# Mutating a Two-Helix Binder Against a STAS Domain-Containing Protein

The target is a STAS domain-containing protein from a Leptospiraceae bacterium.

Target sequence: MAINNLKVDEFEVETTLNKSVLELKFRGSIHAANPEEFMQPFFDDIINEALSRKLSLKCDFVELEYMNSASIPPLIHLLRQLAENEINGDFIYDSSRKVQTASFRALDVIARKSDYTNVKGV

Starting binder sequence: MSEEEEAELEEELEEMEEELERLVDEMYELVDENASDETLEEAVREFRRAYAKLDEIVERLREVRQ

This is the structural model for those sequences.
Amino acid sequence: MAINNLKVDEFEVETTLNKSVLELKFRGSIHAANPEEFMQPFFDDIINEALSRKLSLKCDFVELEYMNSASIPPLIHLLRQLAENEINGDFIYDSSRKVQTASFRALDVIARKSDYTNVKGV
Amino acid sequence: MSEEEEAELEEELEEMEEELERLVDEMYELVDENASDETLEEAVREFRRAYAKLDEIVERLREVRQ
Repeated sequence: MAINNLKVDEFEVETTLNKSVLELKFRGSIHAANPEEFMQPFFDDIINEALSRKLSLKCDFVELEYMNSASIPPLIHLLRQLAENEINGDFIYDSSRKVQTASFRALDVIARKSDYTNVKGV
Repeated sequence: MSEEEEAELEEELEEMEEELERLVDEMYELVDENASDETLEEAVREFRRAYAKLDEIVERLREVRQ
């Protein structure tokens, strides 16, 4: 079963349920001025589904080519929600991309007070 | 002229990417040193400000490459 996929311009998120892991695959690029307008409701739905079905998350950013700085606050909010609700989340990114590496290392610093998130470059 | 502008923007992009890496390295050092939450928040704000400048370069490149 899948929660609705997200598609806004060239940005896509494909959702797939694999046993007890909700997999989110991010693709394309985020250039919208106010990406929270679509990211926040989508992440809220993801959290609600994970809570109701006791799922963990795997967020795969390897195919996301760019996310602008405005995309950072919605991701911080997602990390906070995972910690508050004790939902395990694995985040993977392409370590060969300098901006992605910097972005996710920064998110990893921000999430260090959480035992529920794991951020790994591949 | 467009090729020259693209090359200049690509150089600026690379410089800003290196700046982001430096700022993140600084954040990790601050965490390792048990810096206060206020100090870490200031470092995060500096990182986000630099990232916003990177956004501007990326948008200019998209315009030049169209």

Every structure, contact and ranking described here is a computed prediction from a structure model; nobody has tested any of these binders in the lab.

## Round 1: V24I

The starting design serves as the first reference. V24 sits on the binder's helix 1, where its small, branched side chain rests against A102 and R105 on a helix of the target. The mutation to isoleucine adds one carbon and keeps the side chain greasy and branched.

By the score, V24I is far inferior to the reference, which stays unchanged. I24 still meets A102 and R105 and even reaches the target's A106, so the contact list alone does not explain the drop. A plausible reason is size: the extra carbon may crowd a tight spot.

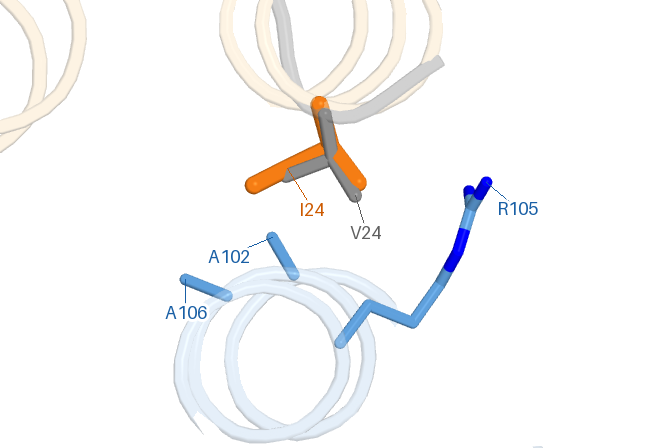
Close-up of V24I, with the old side chain in gray, the new one in orange and the target's A102, R105 and A106 in blue. The close-ups each come from a single predicted structure, whose polar contacts are dashed; only those that persist from model to model count as bonds in the text.

## Round 2: M27F

One turn further along helix 1, the binder's M27 lays its long, flexible side chain against the target's A106. Phenylalanine is also hydrophobic, but it replaces that flexible chain with a rigid ring.

The mutant is far inferior by the score, and the reference is kept. F27 leaves A106 and touches the target's V109 instead, while the binder's L40, on helix 2, loses its own contact with V109. The ring probably has the wrong bulk or shape for this position, displacing a neighbor rather than adding to the contact.

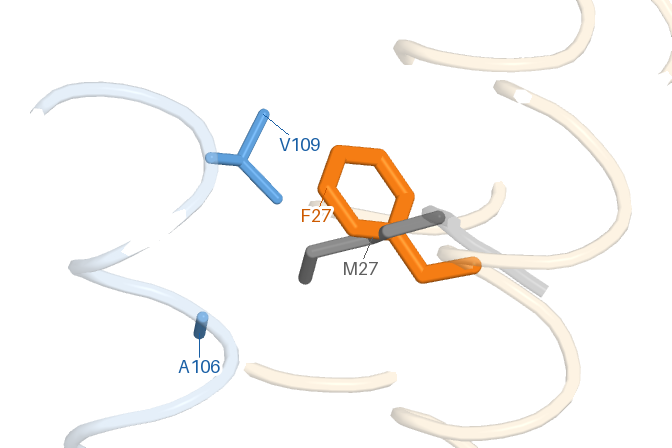
Close-up of M27F, with the target's A106 and V109.

## Round 3: R48K

R48 is on the binder's helix 2. Despite its length, it makes only marginal contact with the target's S69 and P73. Lysine preserves the positive charge and loses the broad, flat end group of arginine.

R48K and the reference are level by the score, so the arginine stays. K48 has no lasting contact with the target. That fits a simple reading: one loosely placed positive side chain has been exchanged for another, and little was at stake.

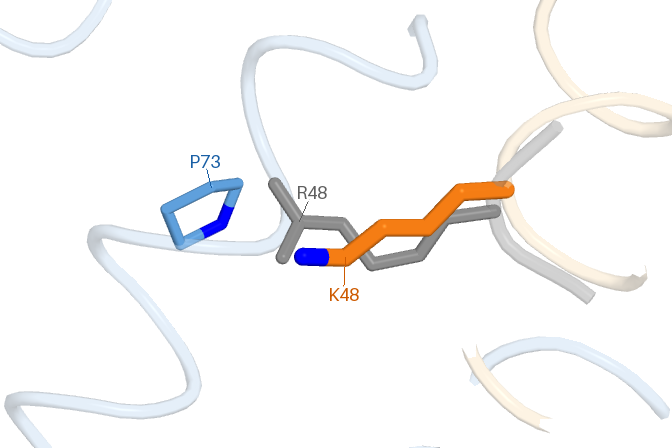
Close-up of R48K, with the target's P73.

## Round 4: D55Y

D55, on helix 2, is among the busiest residues in the reference. Its side chain hydrogen-bonds to the target's Y66 and S69, including the backbone of S69, and it also lies against N68. Tyrosine swaps a short, negatively charged side chain for a large aromatic one.

This mutation is far inferior by the score, and D55 is retained. Y55 finds a hydrogen bond to the target's H31 and rests on M67 and N68, but every bond to Y66 and S69 is gone. Contacts shift elsewhere too: the binder's Y51 loses its hydrogen bond to S103. Most likely, a bulky ring cannot stand in for a compact acid here.

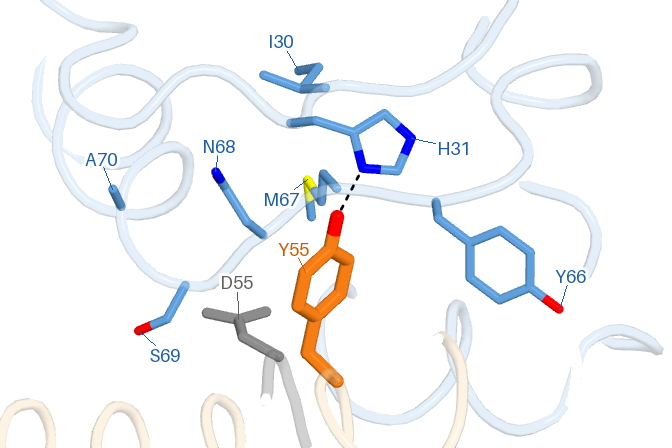
Close-up of D55Y, with the target's H31, Y66, M67, N68 and S69 among the residues drawn.

## Round 5: R62L

Near the end of helix 2, the binder's R62 forms a salt bridge with the target's E10 and lies against H31, both in loops. Leucine removes the charge and much of the reach.

The score puts R62L level with the reference, and R62 remains. L62 keeps only a glancing contact with H31, and the salt bridge disappears. The prediction therefore seems to give this charge pair little weight, a reminder that a salt bridge visible in a model need not count for much.

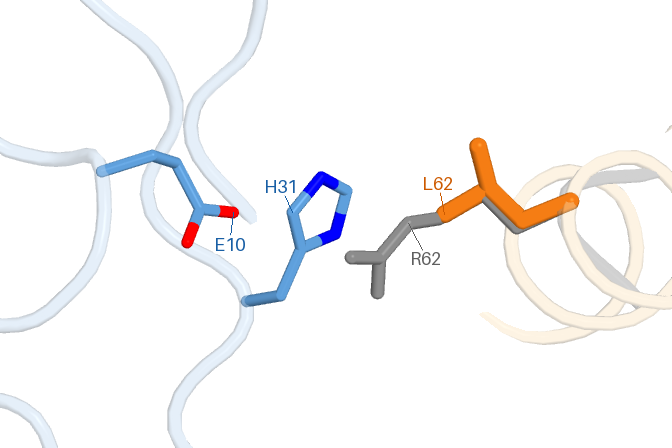
Close-up of R62L, with the target's E10 and H31.

## Round 6: R48L

This round returns to position 48, where the arginine only grazes the target's S69 and P73. Leucine is shorter, uncharged and hydrophobic.

R48L is superior by the score and becomes the new reference. L48 now sits against I72, on a helix of the target. Elsewhere, the binder's V24 picks up A106 while L40 loses V109. The likely reason is a match of character: a greasy side chain suits a greasy neighbor better than a charged one does.

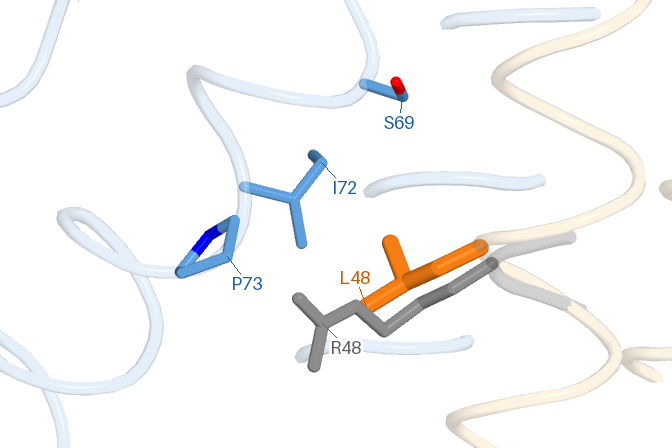
Close-up of R48L, with the target's S69, I72 and P73.

## Round 7: E8A

E8 lies early in helix 1 and has no steady contact with the target in the reference, which now carries L48. Alanine removes both its charge and most of its side chain.

Neither design leads: E8A is level with the reference by the score and is not carried forward. A8 makes no steady contact either. The one listed change is at the binder's V24, which loses its touch on the target's A106. A residue this far from the partner would be expected to matter little, and that is what the prediction shows.

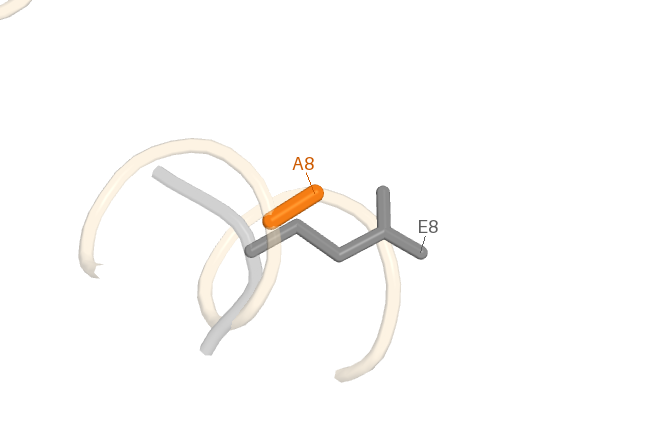
Close-up of E8A, where no target residue is near enough to be drawn.

## Round 8: E59D

E59, on helix 2, hydrogen-bonds to the target's H31. Aspartate carries the same negative charge on a side chain one carbon shorter.

E59D is level by the score, and the reference keeps its glutamate. D59 only just reaches H31, and the hydrogen bond is lost, presumably because the side chain is too short. V24 also loses A106 again. As with the salt bridge at R62, a polar contact in the H31 region can go without a visible cost in the prediction.

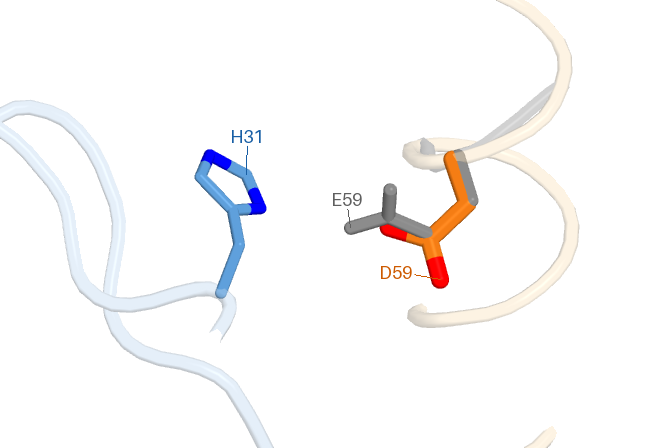
Close-up of E59D, with the target's H31.

## Round 9: L48T

In the current reference, L48 rests against the target's I72. Threonine is smaller and carries a hydroxyl group, so this mutation tests how much the greasy bulk matters.

L48T is inferior by the score, and L48 stays. T48 no longer reaches I72 and makes only faint contact with S69. The result agrees with the reading from R48L: this position appears to favor a hydrophobic side chain large enough to reach I72.

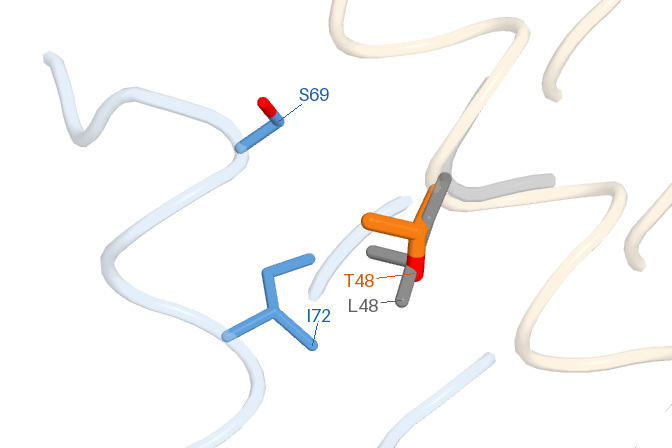
Close-up of L48T, with the target's S69 and I72.

## Round 10: V44A

The binder's V44, on helix 2, has a slight contact with I110 on a target helix. Alanine trims the side chain to a single carbon.

Set beside the reference, V44A is level by the score and goes no further. A44 sits more firmly against I110 than valine does, and the surroundings rearrange. The binder's E21 gains K98 and D37 gains a salt bridge with R112, while M27 loses V109 and Y28 loses its hydrogen bond to D108 and its contact with R112. These gains and losses may simply offset one another.

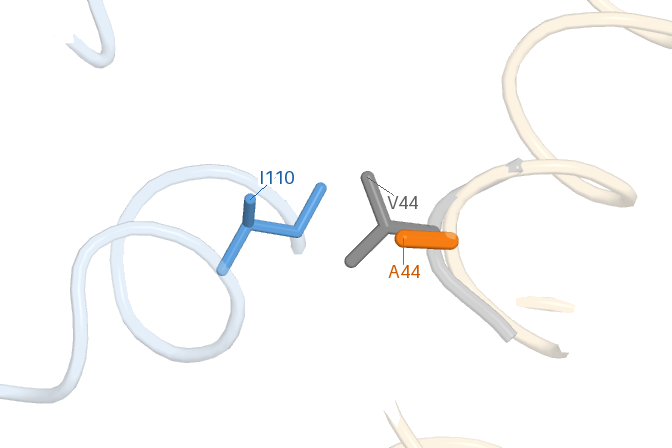
Close-up of V44A, with the target's I110.

## Round 11: D37T

At the start of helix 2, the binder's D37 forms a salt bridge with the target's K113. Threonine is similar in size but has no charge.

The score rates D37T level with the reference, so the aspartate remains. T37 has only a slight contact with K113, and the salt bridge is gone. Here too, the prediction seems to place little value on a single charge pair.

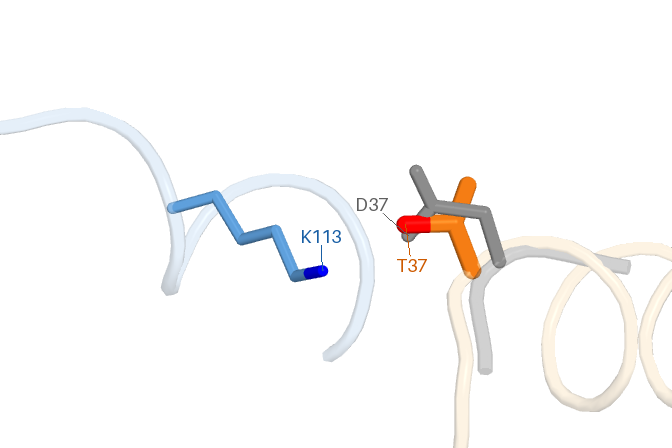
Close-up of D37T, with the target's K113.

## Round 12: V58F

V58, on helix 2, rests against Y66 in a target loop. Phenylalanine could offer that tyrosine a ring to meet, at the price of much more bulk.

V58F turns out inferior by the score, and V58 is kept. F58 does still touch Y66, but the binder's L54 loses its contact with the same residue. The larger ring may be crowding a space that valine fills comfortably, so more aromatic surface does not automatically mean a better fit.

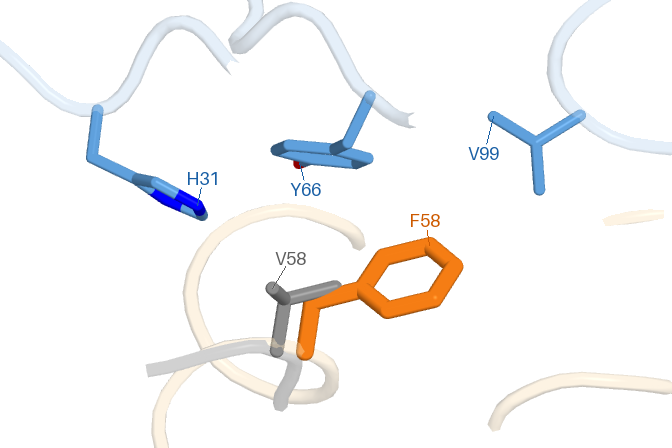
Close-up of V58F, with the target's H31, Y66 and V99.

## Round 13: Y51W

Y51 is central to helix 2. Its side chain hydrogen-bonds to the backbone of the target's M67 and to S103, and its ring lies against N68, S69, I72, V99 and S103. Tryptophan is aromatic as well, but larger.

Y51W is far inferior by the score, and the reference keeps its tyrosine. W51 still covers the same neighbors and adds M67, along with a hydrogen bond to Y66. What it lacks are the bonds to the M67 backbone and S103. Losing those, or simply being too large, is the likely problem.

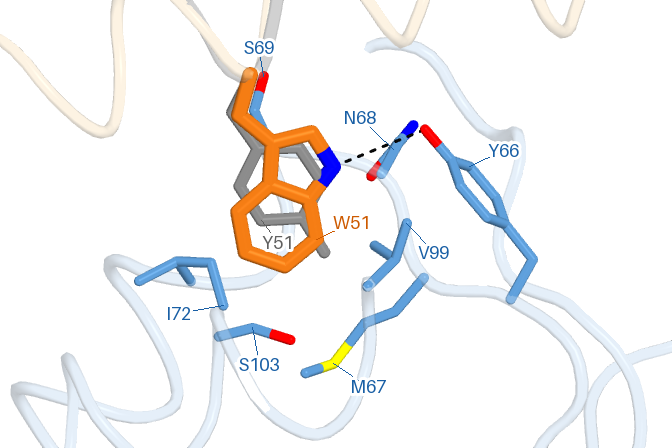
Close-up of Y51W, with the target's Y66, M67, N68, S69, I72, V99 and S103.

## Round 14: D55Q

Position 55 comes up again, with D55 still bonded to the target's Y66 and S69 and lying against N68. Glutamine is polar but neutral, and one carbon longer.

D55Q is far inferior by the score, leaving the reference in place. Q55 holds its hydrogen bonds to S69, backbone included, but loses the one to Y66. The binder's R62 also lets go of E10 and H31, though R62L lost that salt bridge and stayed level. As with D55Y, the missing negative charge and the lost Y66 bond are the likeliest causes.

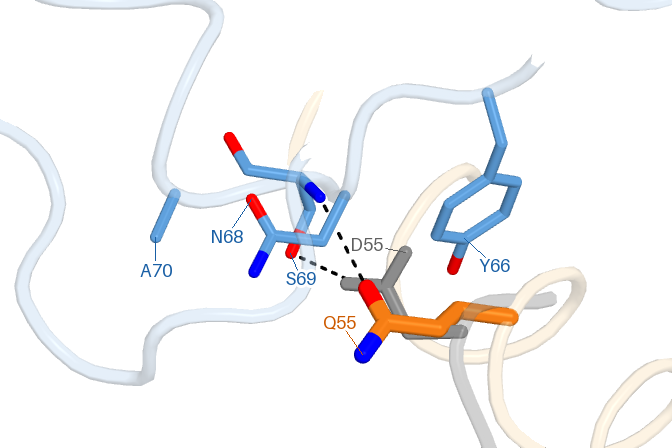
Close-up of D55Q, with the target's Y66, N68 and S69 among the residues drawn.

## Round 15: E17W

On helix 1, the binder's E17 lies against the target's K98 and V99. Tryptophan trades its negative charge for a large, mostly hydrophobic ring system.

E17W is level by the score, so E17 stays. W17 keeps V99 and gives up K98. Around it, the binder's E21 gains A102 and a salt bridge with R105, and L40 gains V109, but Y51 and L54 both lose V99. The big ring perhaps takes over surface that other residues already covered, for no net gain.

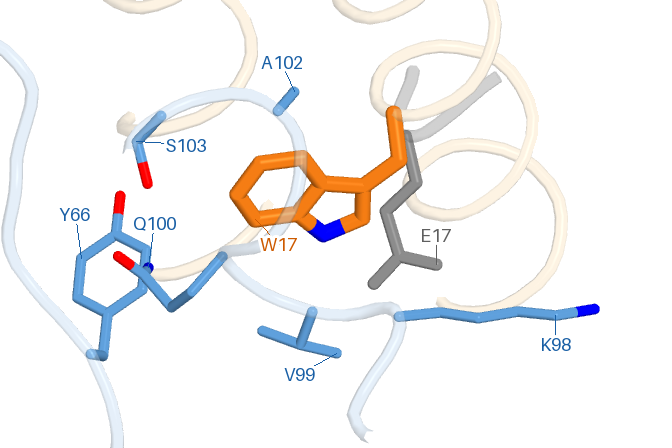
Close-up of E17W, with the target's K98, V99 and A102 among the residues drawn.

## Round 16: L48I

L48 rests against the target's I72. Isoleucine has the same number of carbons, branched closer to the backbone.

L48I is level with the reference by the score, and leucine is retained. I48 touches both I72 and P73, and the binder's F47 gains I72 and S103. Since both residues are equally greasy and similar in size, the position probably asks for hydrophobic bulk more than for one exact shape.

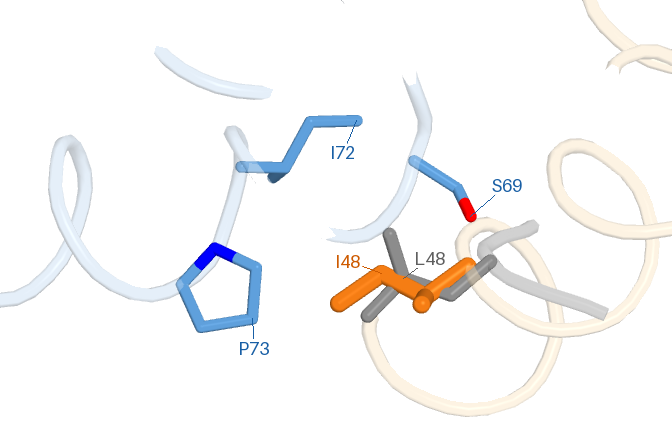
Close-up of L48I, with the target's S69, I72 and P73.

## Round 17: M27S

In the current reference, M27 lies against both A106 and V109 of the target. Serine is short and polar.

M27S is inferior by the score, and the methionine holds its place. S27 loses A106 and only brushes V109. A small polar side chain probably leaves this greasy patch poorly covered. With M27F also falling short, both a rigid ring and a short polar group look unsuitable here.

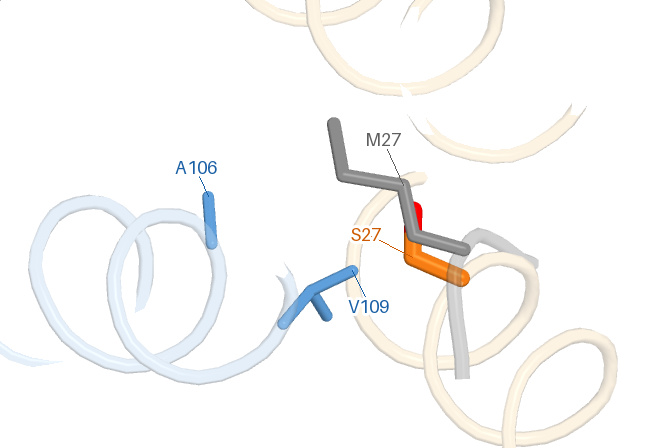
Close-up of M27S, with the target's A106 and V109.

## Round 18: Y51H

Y51 still holds its hydrogen bonds to the M67 backbone and S103, with its ring against N68, S69, I72, V99 and S103. Histidine keeps an aromatic ring that can hydrogen-bond, in a smaller and more polar form.

Y51H is superior by the score and becomes the reference. H51 preserves both hydrogen bonds and its contacts with N68, S69 and I72, but gives up V99. Nearby, the binder's V31 gains V109 and F47 gains S103, while V24 loses A106 and L54 loses Y66. Keeping the two bonds that tryptophan lost may matter, but tyrosine had them too, so the contacts do not fully explain the gain.

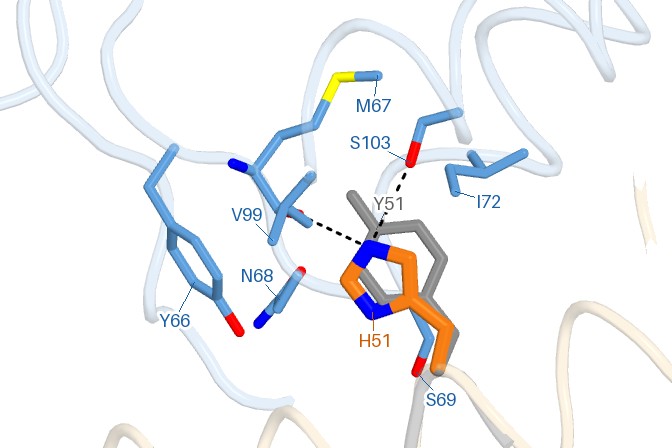
Close-up of Y51H, with the target's M67, N68, S69, I72, V99 and S103 among the residues drawn.

## The final design

The best design overall is the last reference, which carries R48L and Y51H. It is superior to the starting design by the score, and the model is confident in its predicted interface.

Final binder sequence: MSEEEEAELEEELEEMEEELERLVDEMYELVDENASDETLEEAVREFLRAHAKLDEIVERLREVRQ

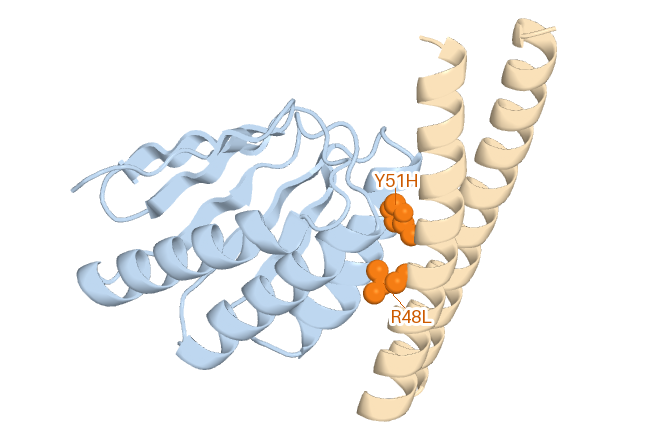
The whole final complex, with the target in pale blue, the binder in pale orange and the side chains at the mutated positions 48 and 51 as orange spheres.

## What this target wants from a binder

The predictions favor a binder whose second helix presents a compact acid at position 55. Aspartate there bonds to the target's Y66 and S69, and neither a neutral amide nor a bulky ring replaces it. At position 51, they favor a modest ring that can hydrogen-bond to the M67 backbone and S103. Histidine does better than tyrosine, for reasons only partly clear, and tryptophan does much worse.

Position 48 calls for a greasy side chain that reaches I72. Leucine and isoleucine serve equally well, while threonine falls short. Facing the target's A102, R105, A106 and V109, helix 1 does best with V24 and M27 as they are. Extra bulk is costly at both, and a short polar residue is also a poor choice at 27. Valine at 58, beside Y66, is likewise preferred over a larger ring.

The remaining tested positions are more forgiving. Single changes at 8, 17, 37, 44, 59 and 62 leave the prediction about level, even where a salt bridge or hydrogen bond disappears. They were tried one at a time, so losing several together could still matter. The main things to avoid are oversized side chains in the tight central positions, the loss of the acid at 55, and the assumption that every added contact is an improvement.